# Side-chain swaps in an antibody Fv against sulfur carrier protein ThiS

The target was the sulfur carrier protein ThiS from Verrucomicrobiae.

Target sequence: MTITLNGKNNSTYKGPILVDEFLSILNLTEVPVLVELNGAAIKKSEFSSTNINDGAIIEIIQISAGG

Starting Fv, with the heavy and light chains each numbered sequentially: VH: QVQLVESGGGLVKPGGSLRLSCAASGFNFIFYQMNWVRQAPGKGLEWVGRIKIEYKDYTTDHAAPVKGRFAISRDDSENTLYLQMNSLKTEDTAVYYCTTQNNYISPRRSYLGSVWGQGTMVTVSS VL: DIQMTQSPSSLSASVGDRVTITCRAGQSVSNKLNWYQQKPGKAPKLLIYAASKLQSGVPSRFSGSGSGTDFTLTISSLQREDFATYYCQQYYSLFSFGGGTKVEIK

Modelled complex:
Amino acid sequence: MTITLNGKNNSTYKGPILVDEFLSILNLTEVPVLVELNGAAIKKSEFSSTNINDGAIIEIIQISAGG
Amino acid sequence: QVQLVESGGGLVKPGGSLRLSCAASGFNFIFYQMNWVRQAPGKGLEWVGRIKIEYKDYTTDHAAPVKGRFAISRDDSENTLYLQMNSLKTEDTAVYYCTTQNNYISPRRSYLGSVWGQGTMVTVSS
Amino acid sequence: DIQMTQSPSSLSASVGDRVTITCRAGQSVSNKLNWYQQKPGKAPKLLIYAASKLQSGVPSRFSGSGSGTDFTLTISSLQREDFATYYCQQYYSLFSFGGGTKVEIK
């Protein structure tokens, strides 16, 4: 499966993968993040039901500590 | 186009209730903490309250003059922010604005800045 | 909440003048300070964020400086379109606004 992660192509993963599974692989389950998948914002409550498929464009964005 | 549009303002008697809406478009609403700010006629800007994002459990904060009387909510599926105003007083008379607050850091995203609506007028009068 | 004291409350100036507006926070707000311009009947417009960073599309005659408790907005050469009310606003802890500075034509 080929995806774009934060602007970089990656072919390491076999799909489909759920967003929460992908964050676990990246060791980001304890890091407060926002996820944009194919231009759409993904709610935290939807991480466990949203698939990442071949050709996906994913942005993982860190939430600011302040505020 | 990035836009916020407030609605629901009007004339209401003291002790009454009113619900304001703020419709967002042109950006990913669910990424932003949202604020209500008001301005009494001829006066300065006054913060009213804030609602955080889903990741922060939609927690809210309110300015002291409105605490216990106003409630802030959001519907991320409708890209809409709400202000429920109860037990209204004449000193609540103002234009009410909604505005965004960026709460993340990303090297790849343009800073959206502060987005403001054009406001909705609330008049509390006998 | 963090009290913001803005001065002067009003000033009169001519086109071409250098204008300086100050804002003092009751406690440190680091660099978490915005400057807004507001014209009658309009929503506030962001000029400066993070104390000194110019928002996209804002003319370079606007500049911000300071950190901690003391902040300054400077307009290096006042233009006709700059006659407005200016507000500082901290976002270190919730929001709070300065009382505003009305810049009037002399």

No binding measurements enter this account; every structure and outcome was predicted by computation.

## Heavy F31Y/S106T

The predicted change in binding for F31Y/S106T was a large decrease from the starting design, which served as the reference. Heavy Phe31, in CDR-H1, had rested against target Leu34, Val35, Glu36 and Ala41, and heavy Ser106, in CDR-H3, against target Ile61. The swaps added a hydroxyl and a methyl, respectively. Either might have crowded its site, but the mutant could not be placed reliably on the target.

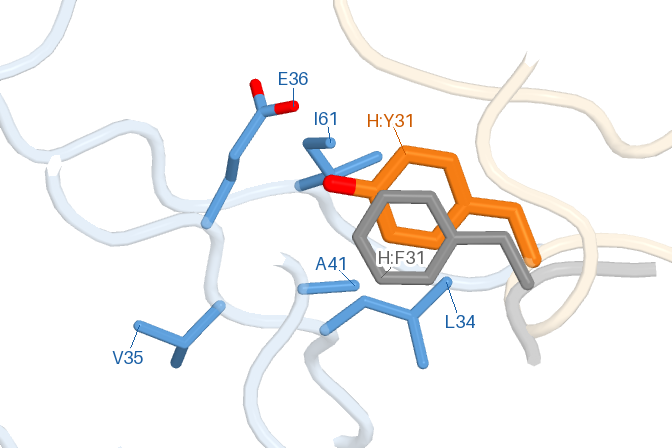
Heavy F31Y near target Leu34, Val35, Glu36, Ala41 and Ile61, with the old side chain gray, the new one orange and target residues blue. Each close-up shows one of several predicted models, with close polar atoms joined by dashes; the text follows the consensus of the predictions, so the two can differ.

## Heavy K52F/S106T

By the model's reckoning, K52F/S106T was a much weaker binder than the reference. Heavy Lys52, in CDR-H2, had only grazed target Gly67, so its contacts hardly explained the result. An aromatic ring in place of that flexible cation may have fitted poorly, or threonine at heavy 106 may have disturbed the packing against target Ile61. No trustworthy complex emerged.

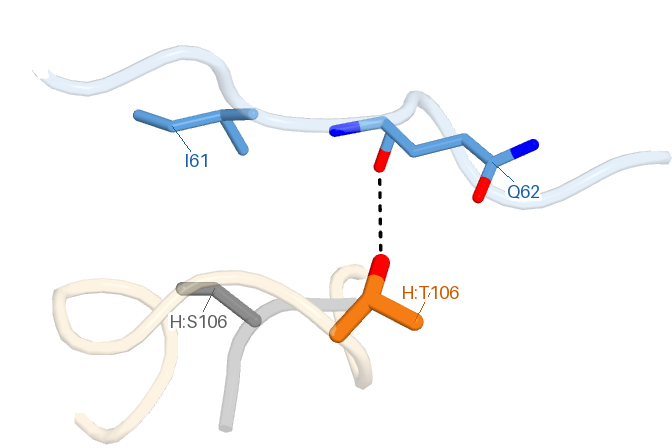
Heavy S106T beside target Ile61 and Gln62.

## Heavy K52L/Y55D

Under K52L/Y55D, predicted affinity fell steeply, and the binding mode became uncertain. Heavy Tyr55, in CDR-H2, had lain against target Pro32, Lys44 and Ile63. Aspartate offered a charge complementary to the lysine but little surface for the proline and isoleucine, a plausible cost. Heavy 52, near target Gly67, lost its charge in the same mutant.

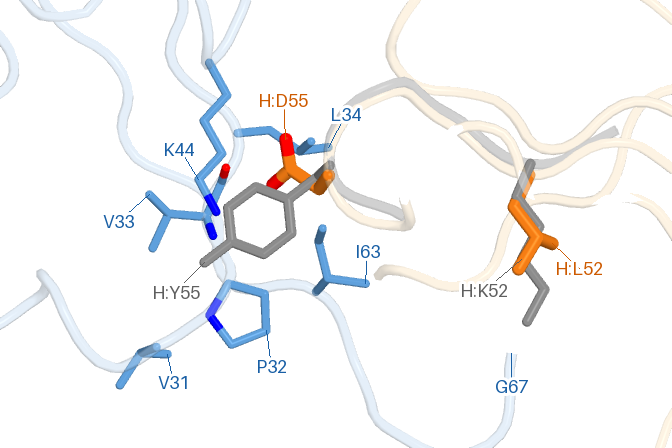
Heavy Y55D and K52L with target Pro32, Lys44, Ile63 and Gly67.

## Heavy E54Y/S106D

With E54Y/S106D applied, binding was expected to be greatly reduced. Heavy Glu54, in CDR-H2, had lain along target Lys43, Lys44 and Ser45, hydrogen-bonding to the backbone of the latter pair and to the serine side chain. Tyrosine could hardly reproduce that carboxylate network, while aspartate at heavy 106 introduced a charge where serine had met nonpolar target Ile61. Both explanations remained inferences, as the model found no dependable arrangement.

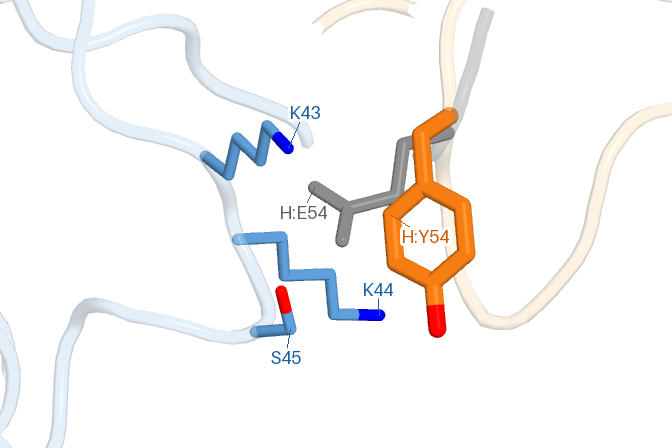
Heavy E54Y, overlaid on the reference pose, with target Lys43, Lys44 and Ser45.

## Heavy F31M/E54D

For F31M/E54D, the computed effect on binding was a large decrease, with no well-defined complex. Methionine replaced the ring at heavy 31, over target Leu34 and Ala41, with a flexible chain. Aspartate preserved the charge at heavy 54 but was a methylene shorter, perhaps too short for the hydrogen bonds to target Lys44 and Ser45.

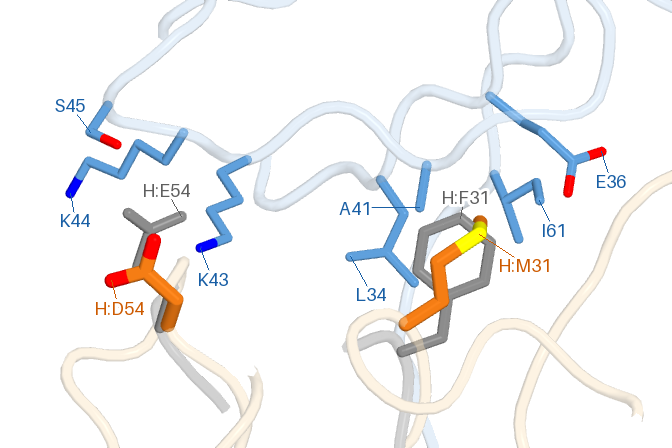
Heavy F31M and E54D with target Leu34, Glu36, Ala41, Lys43, Lys44 and Ser45.

## Heavy I53Y/R108Y

The model rated I53Y/R108Y a far weaker binder than the reference and could not settle its orientation. Heavy Arg108, in CDR-H3, had touched target Asn6 and formed a salt bridge with target Glu59, which neutral tyrosine could not replace. Heavy Ile53, in CDR-H2, had only brushed target Leu34 and Ile63, though a larger residue there might have distorted the loop.

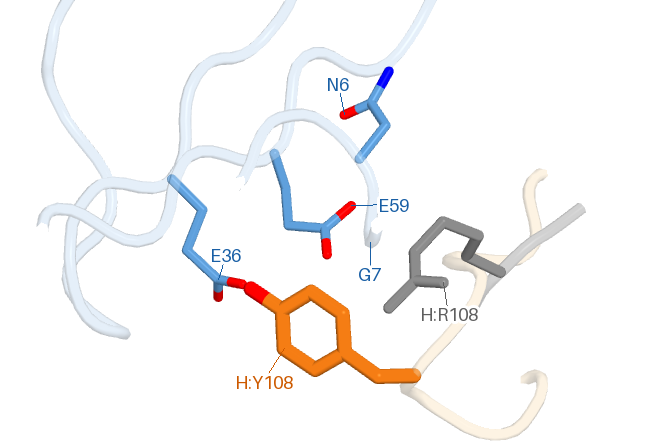
Heavy R108Y, overlaid on the reference pose, with target Asn6, Gly7, Glu36 and Glu59.

## Heavy Q33H/S106V

Under Q33H/S106V, modelled affinity dropped sharply, and no credible pose was found. Heavy Gln33, in CDR-H1, had made only marginal contact with target Gly67. Valine at heavy 106 might have seemed a good match for target Ile61, so the old contacts gave no clear explanation. Every replacement of heavy Ser106 had been bulkier and had accompanied a loss, although none was tested alone.

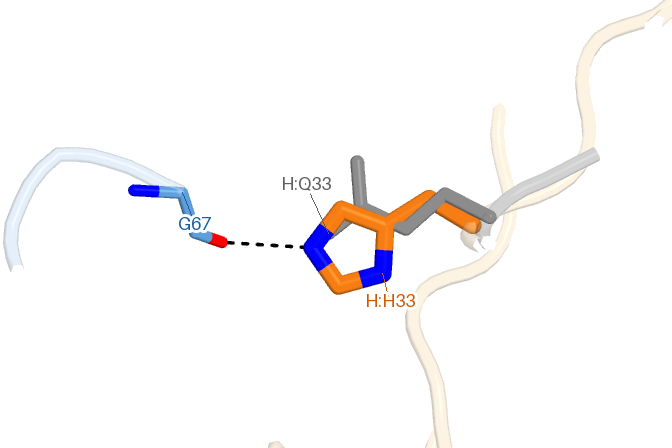
Heavy Q33H near target Gly67.

## Heavy N28S/F31L

With N28S/F31L in place, predicted binding was reduced. Heavy Asn28, in CDR-H1, had hydrogen-bonded to target Glu36 and touched target Ala41; serine may have lacked the reach. Leucine kept heavy 31 nonpolar but changed its shape against target Leu34 and Val35. The new contacts were too uncertain to interpret.

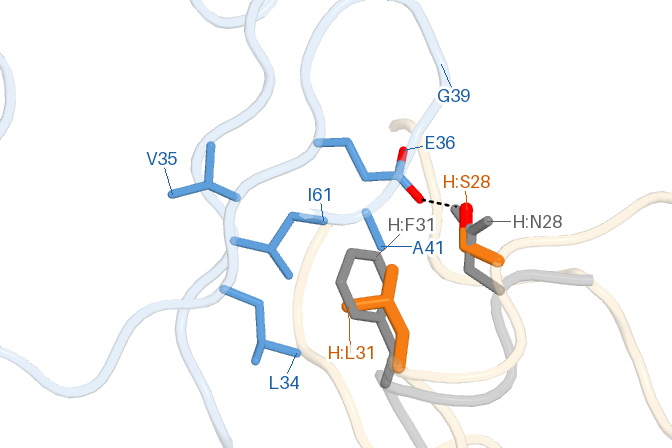
Heavy F31L and N28S with target Leu34, Val35, Glu36, Gly39 and Ala41.

## Heavy E54S/I105Y

The predicted result of E54S/I105Y was a large decrease in binding, without a reliable pose. Serine lacked the length and charge that heavy Glu54 had presented to target Lys43 through Ser45. Heavy Ile105, in CDR-H3, had paired backbone to backbone with target Gln62. Tyrosine could in principle keep that bond, but losing the β-branched side chain may have loosened the local conformation.

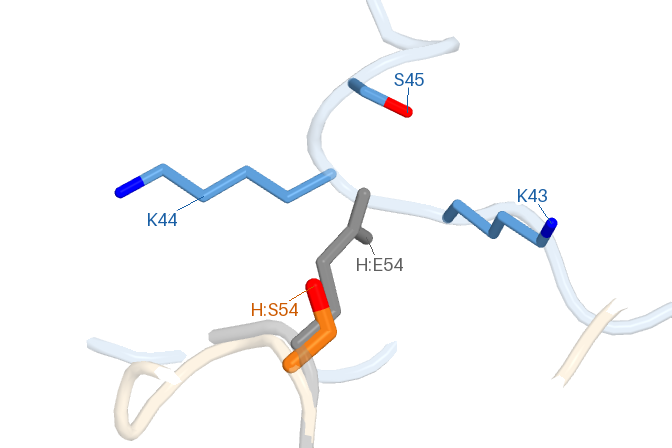
Heavy E54S with target Lys43, Lys44 and Ser45.

## Heavy R108L/R109D

By the model's estimate, R108L/R109D bound far more weakly than the reference. Heavy Arg108 had paired with target Glu59, while its CDR-H3 neighbor Arg109 had paired with target Glu36 and leaned on Ile61. Neither salt bridge could survive, and aspartate probably brought repulsion as well, though the mutant's placement was unresolved.

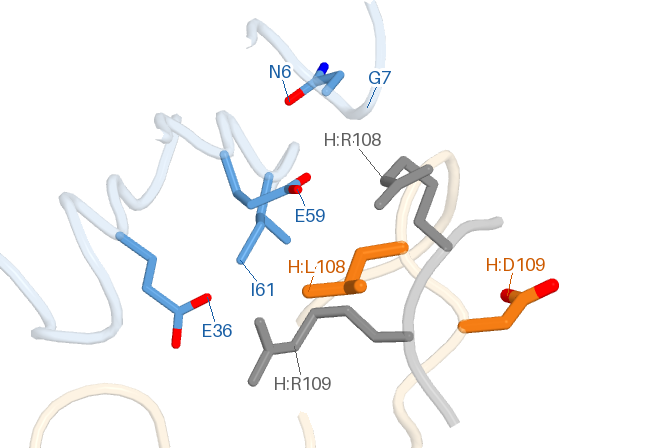
Heavy R108L and R109D with target Asn6, Glu36, Glu59 and Ile61.

## Heavy F31E/Q33S

Under F31E/Q33S, predicted affinity moved upward, and this mutant became the reference. Heavy Glu31 retained the phenylalanine's contacts with target Leu34, Glu36 and Ala41 but lost Val35, and its charge sat close to the like charge of target Glu36. Heavy Ser33, like the glutamine, only skimmed target Gly67. These contacts did not explain the gain. A possible contribution came from heavy Asn28, which acquired a hydrogen bond to the backbone of target Gly39.

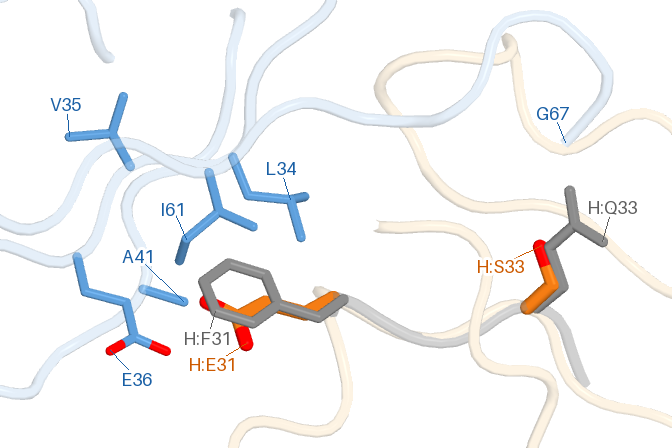
Heavy F31E and Q33S with target Leu34, Val35, Glu36, Ala41 and Gly67.

## Heavy Y104F/R109K

With Y104F/R109K applied, computed binding was enhanced, and both swaps were carried forward. In CDR-H3, heavy Phe104 covered target Leu34 and Ile61 as the tyrosine had, without bringing a hydroxyl to that nonpolar surface. Heavy Lys109 preserved the salt bridge to target Glu36 and the contact with Ile61. Heavy Ile105 also gained packing against target Gln62 and Ile63, suggesting a more closely seated loop, although neither swap could be credited alone.

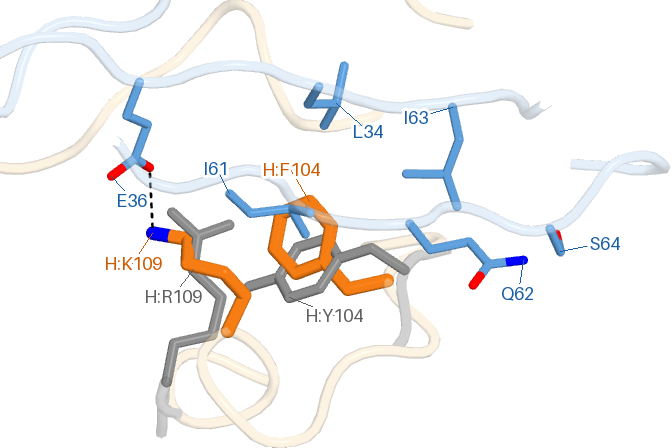
Heavy Y104F and R109K with target Leu34, Glu36, Ile61, Gln62 and Ile63.

## Heavy E31F/R108N

For E31F/R108N, the predicted change in binding was a decrease, and the reference stood. The restored heavy Phe31 touched target Val35 and Ile61 as well as Leu34, Glu36 and Ala41, but heavy Asn28 lost its bond to target Gly39. Heavy Asn108 reached only target Ile61, giving up the arginine's salt bridge to Glu59 and its packing and backbone hydrogen bond at Asn6. The added packing apparently did not repay these polar losses.

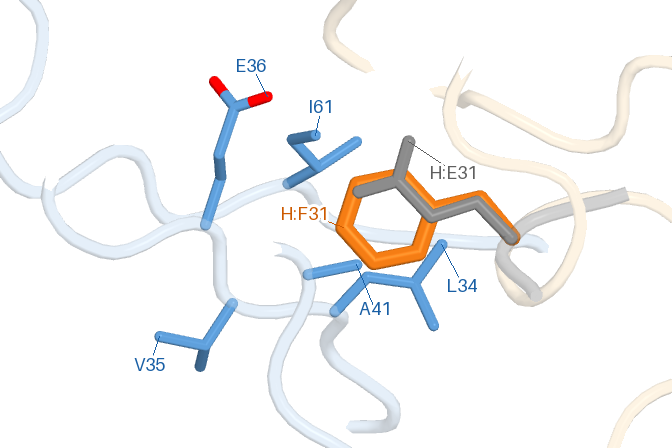
Heavy E31F with target Leu34, Val35, Glu36, Ala41 and Ile61.

## Heavy S33Q/K56F

The model judged S33Q/K56F a stronger binder than the reference, which it replaced. In CDR-H2, heavy Lys56 had hydrogen-bonded to the backbone of target Ser64 and Ala65. Phenylalanine instead packed against those residues and target Pro32 and Ile63, plausibly burying more nonpolar surface. Heavy Lys52 picked up a bond to the Ala65 backbone, while heavy Asn103 lost contact with target Gly67. The restored heavy Gln33 lightly touched target Ser64 through Gly66, where serine had held no steady contact, and may have shared in the gain.

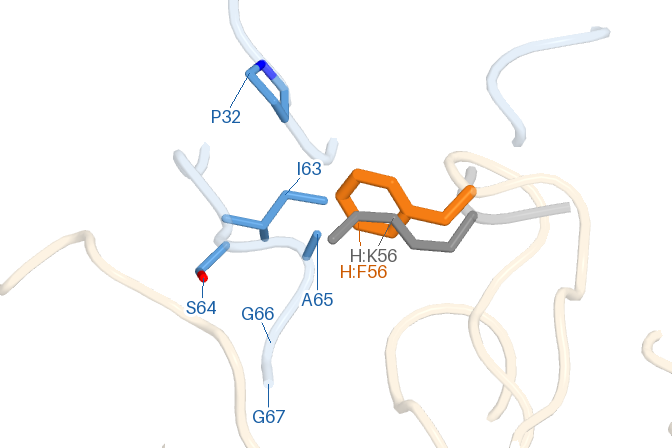
Heavy K56F with target Pro32, Ile63, Ser64 and Ala65.

## Heavy Y55L/F56D

Under Y55L/F56D, expected affinity moved far downward, and the complex lost definition. Heavy Tyr55 had hydrogen-bonded to the backbone of target Val31 and packed against Pro32 and Lys44. Leucine could not supply that side-chain bond, and aspartate at heavy 56 was presumably a poor substitute for a ring over target Pro32 and Ile63.

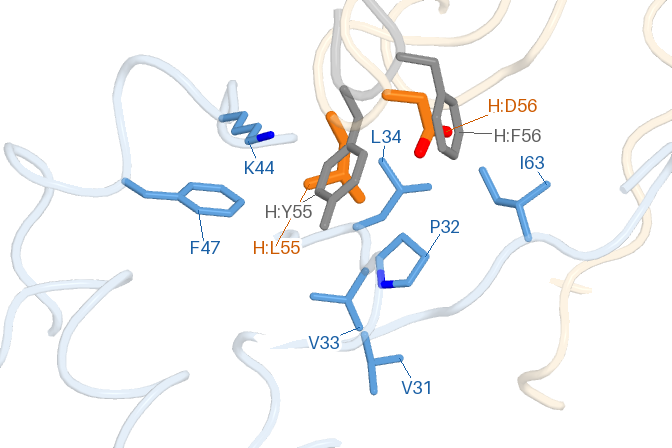
Heavy Y55L and F56D with target Val31, Pro32, Lys44 and Ile63.

## Heavy F56T/R108N

With F56T/R108N introduced, predicted binding was severely reduced, leaving no convincing pose. Threonine offered less surface than heavy Phe56 had spread over target Pro32 and Ile63 through Ala65. Asparagine at heavy 108 again removed the charge facing target Glu59. R108N had earlier accompanied a milder loss, hinting that the missing ring added to the damage, though the backgrounds differed.

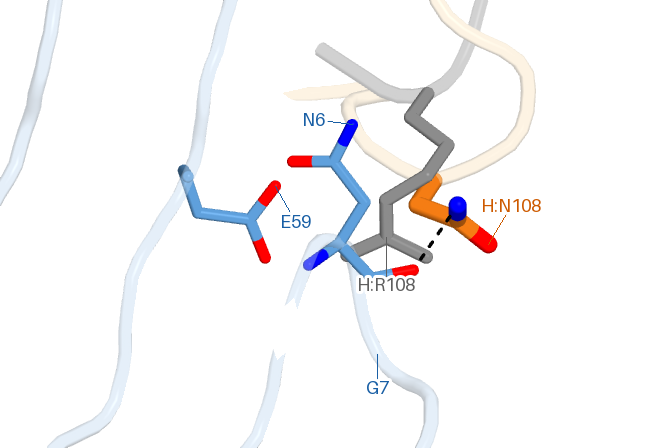
Heavy R108N with target Asn6, Gly7 and Glu59.

## Heavy E31D/K109F

The computed change in binding for E31D/K109F was a large decrease, with the mutant's position left in doubt. Phenylalanine could not maintain the salt bridge from heavy 109 to target Glu36. Aspartate kept an acid at heavy 31, with less aliphatic chain to lay against target Leu34 and Ala41. Target Glu36 may thus have been left with a like-charged neighbor and no counterion.

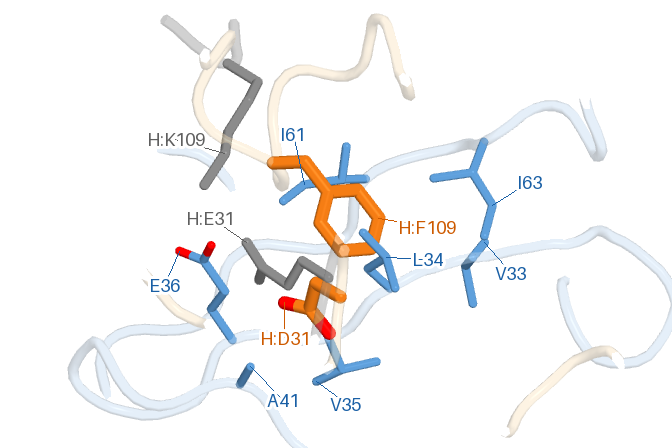
Heavy K109F and E31D, overlaid on the reference pose, with target Leu34, Glu36, Ala41 and Ile61.

## The resulting design and the target's preferences

The best design carried heavy F31E/K56F/Y104F/R109K, with Gln33 restored and the light chain unchanged. It was predicted to bind far better than the starting Fv, with a confidently modelled interface.

Final sequence: VH: QVQLVESGGGLVKPGGSLRLSCAASGFNFIEYQMNWVRQAPGKGLEWVGRIKIEYFDYTTDHAAPVKGRFAISRDDSENTLYLQMNSLKTEDTAVYYCTTQNNFISPRKSYLGSVWGQGTMVTVSS VL: DIQMTQSPSSLSASVGDRVTITCRAGQSVSNKLNWYQQKPGKAPKLLIYAASKLQSGVPSRFSGSGSGTDFTLTISSLQREDFATYYCQQYYSLFSFGGGTKVEIK

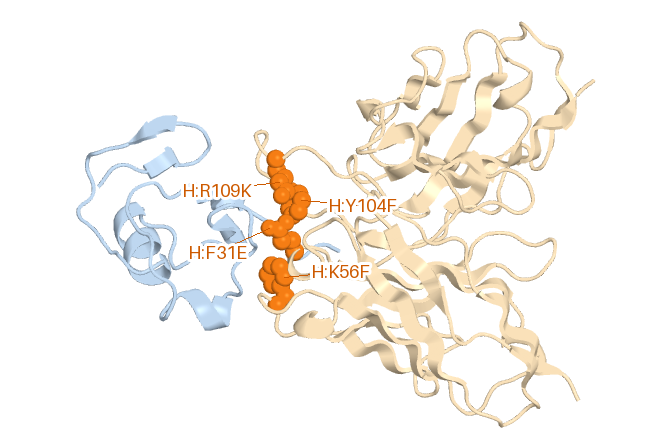
The whole final complex, with the target pale blue, the binder pale orange and the side chains that differ from the start as orange spheres.

The predictions favored aromatic cover for the target's nonpolar surface: heavy Phe104 over target Leu34, Ile61 and Ile63, and heavy Tyr55 and Phe56 around target Pro32. They also favored long cations for the target's acids, with heavy Arg108 at Glu59 and lysine or arginine at heavy 109 for Glu36. Heavy Glu54 supplied an acid able to reach target Lys44 and Ser45. Glutamate at heavy 31 appeared in the favored designs despite nearby target Glu36, alongside the bond from heavy Asn28 to target Gly39.

The target's C-terminal stretch was held largely through its backbone. Heavy Ile105 and Asn103 paired with target Gln62 and Ser64, heavy Lys52 bonded to Ala65, and heavy Arg50 and light Leu94 bonded to Gly67.

Because every swap came paired with another, the warnings for individual positions remained provisional. The predictions argued against removing the cations at heavy 52, 108 or 109, replacing heavy Glu54, trading the rings at heavy 55 and 56 for smaller side chains, or enlarging heavy Ser106.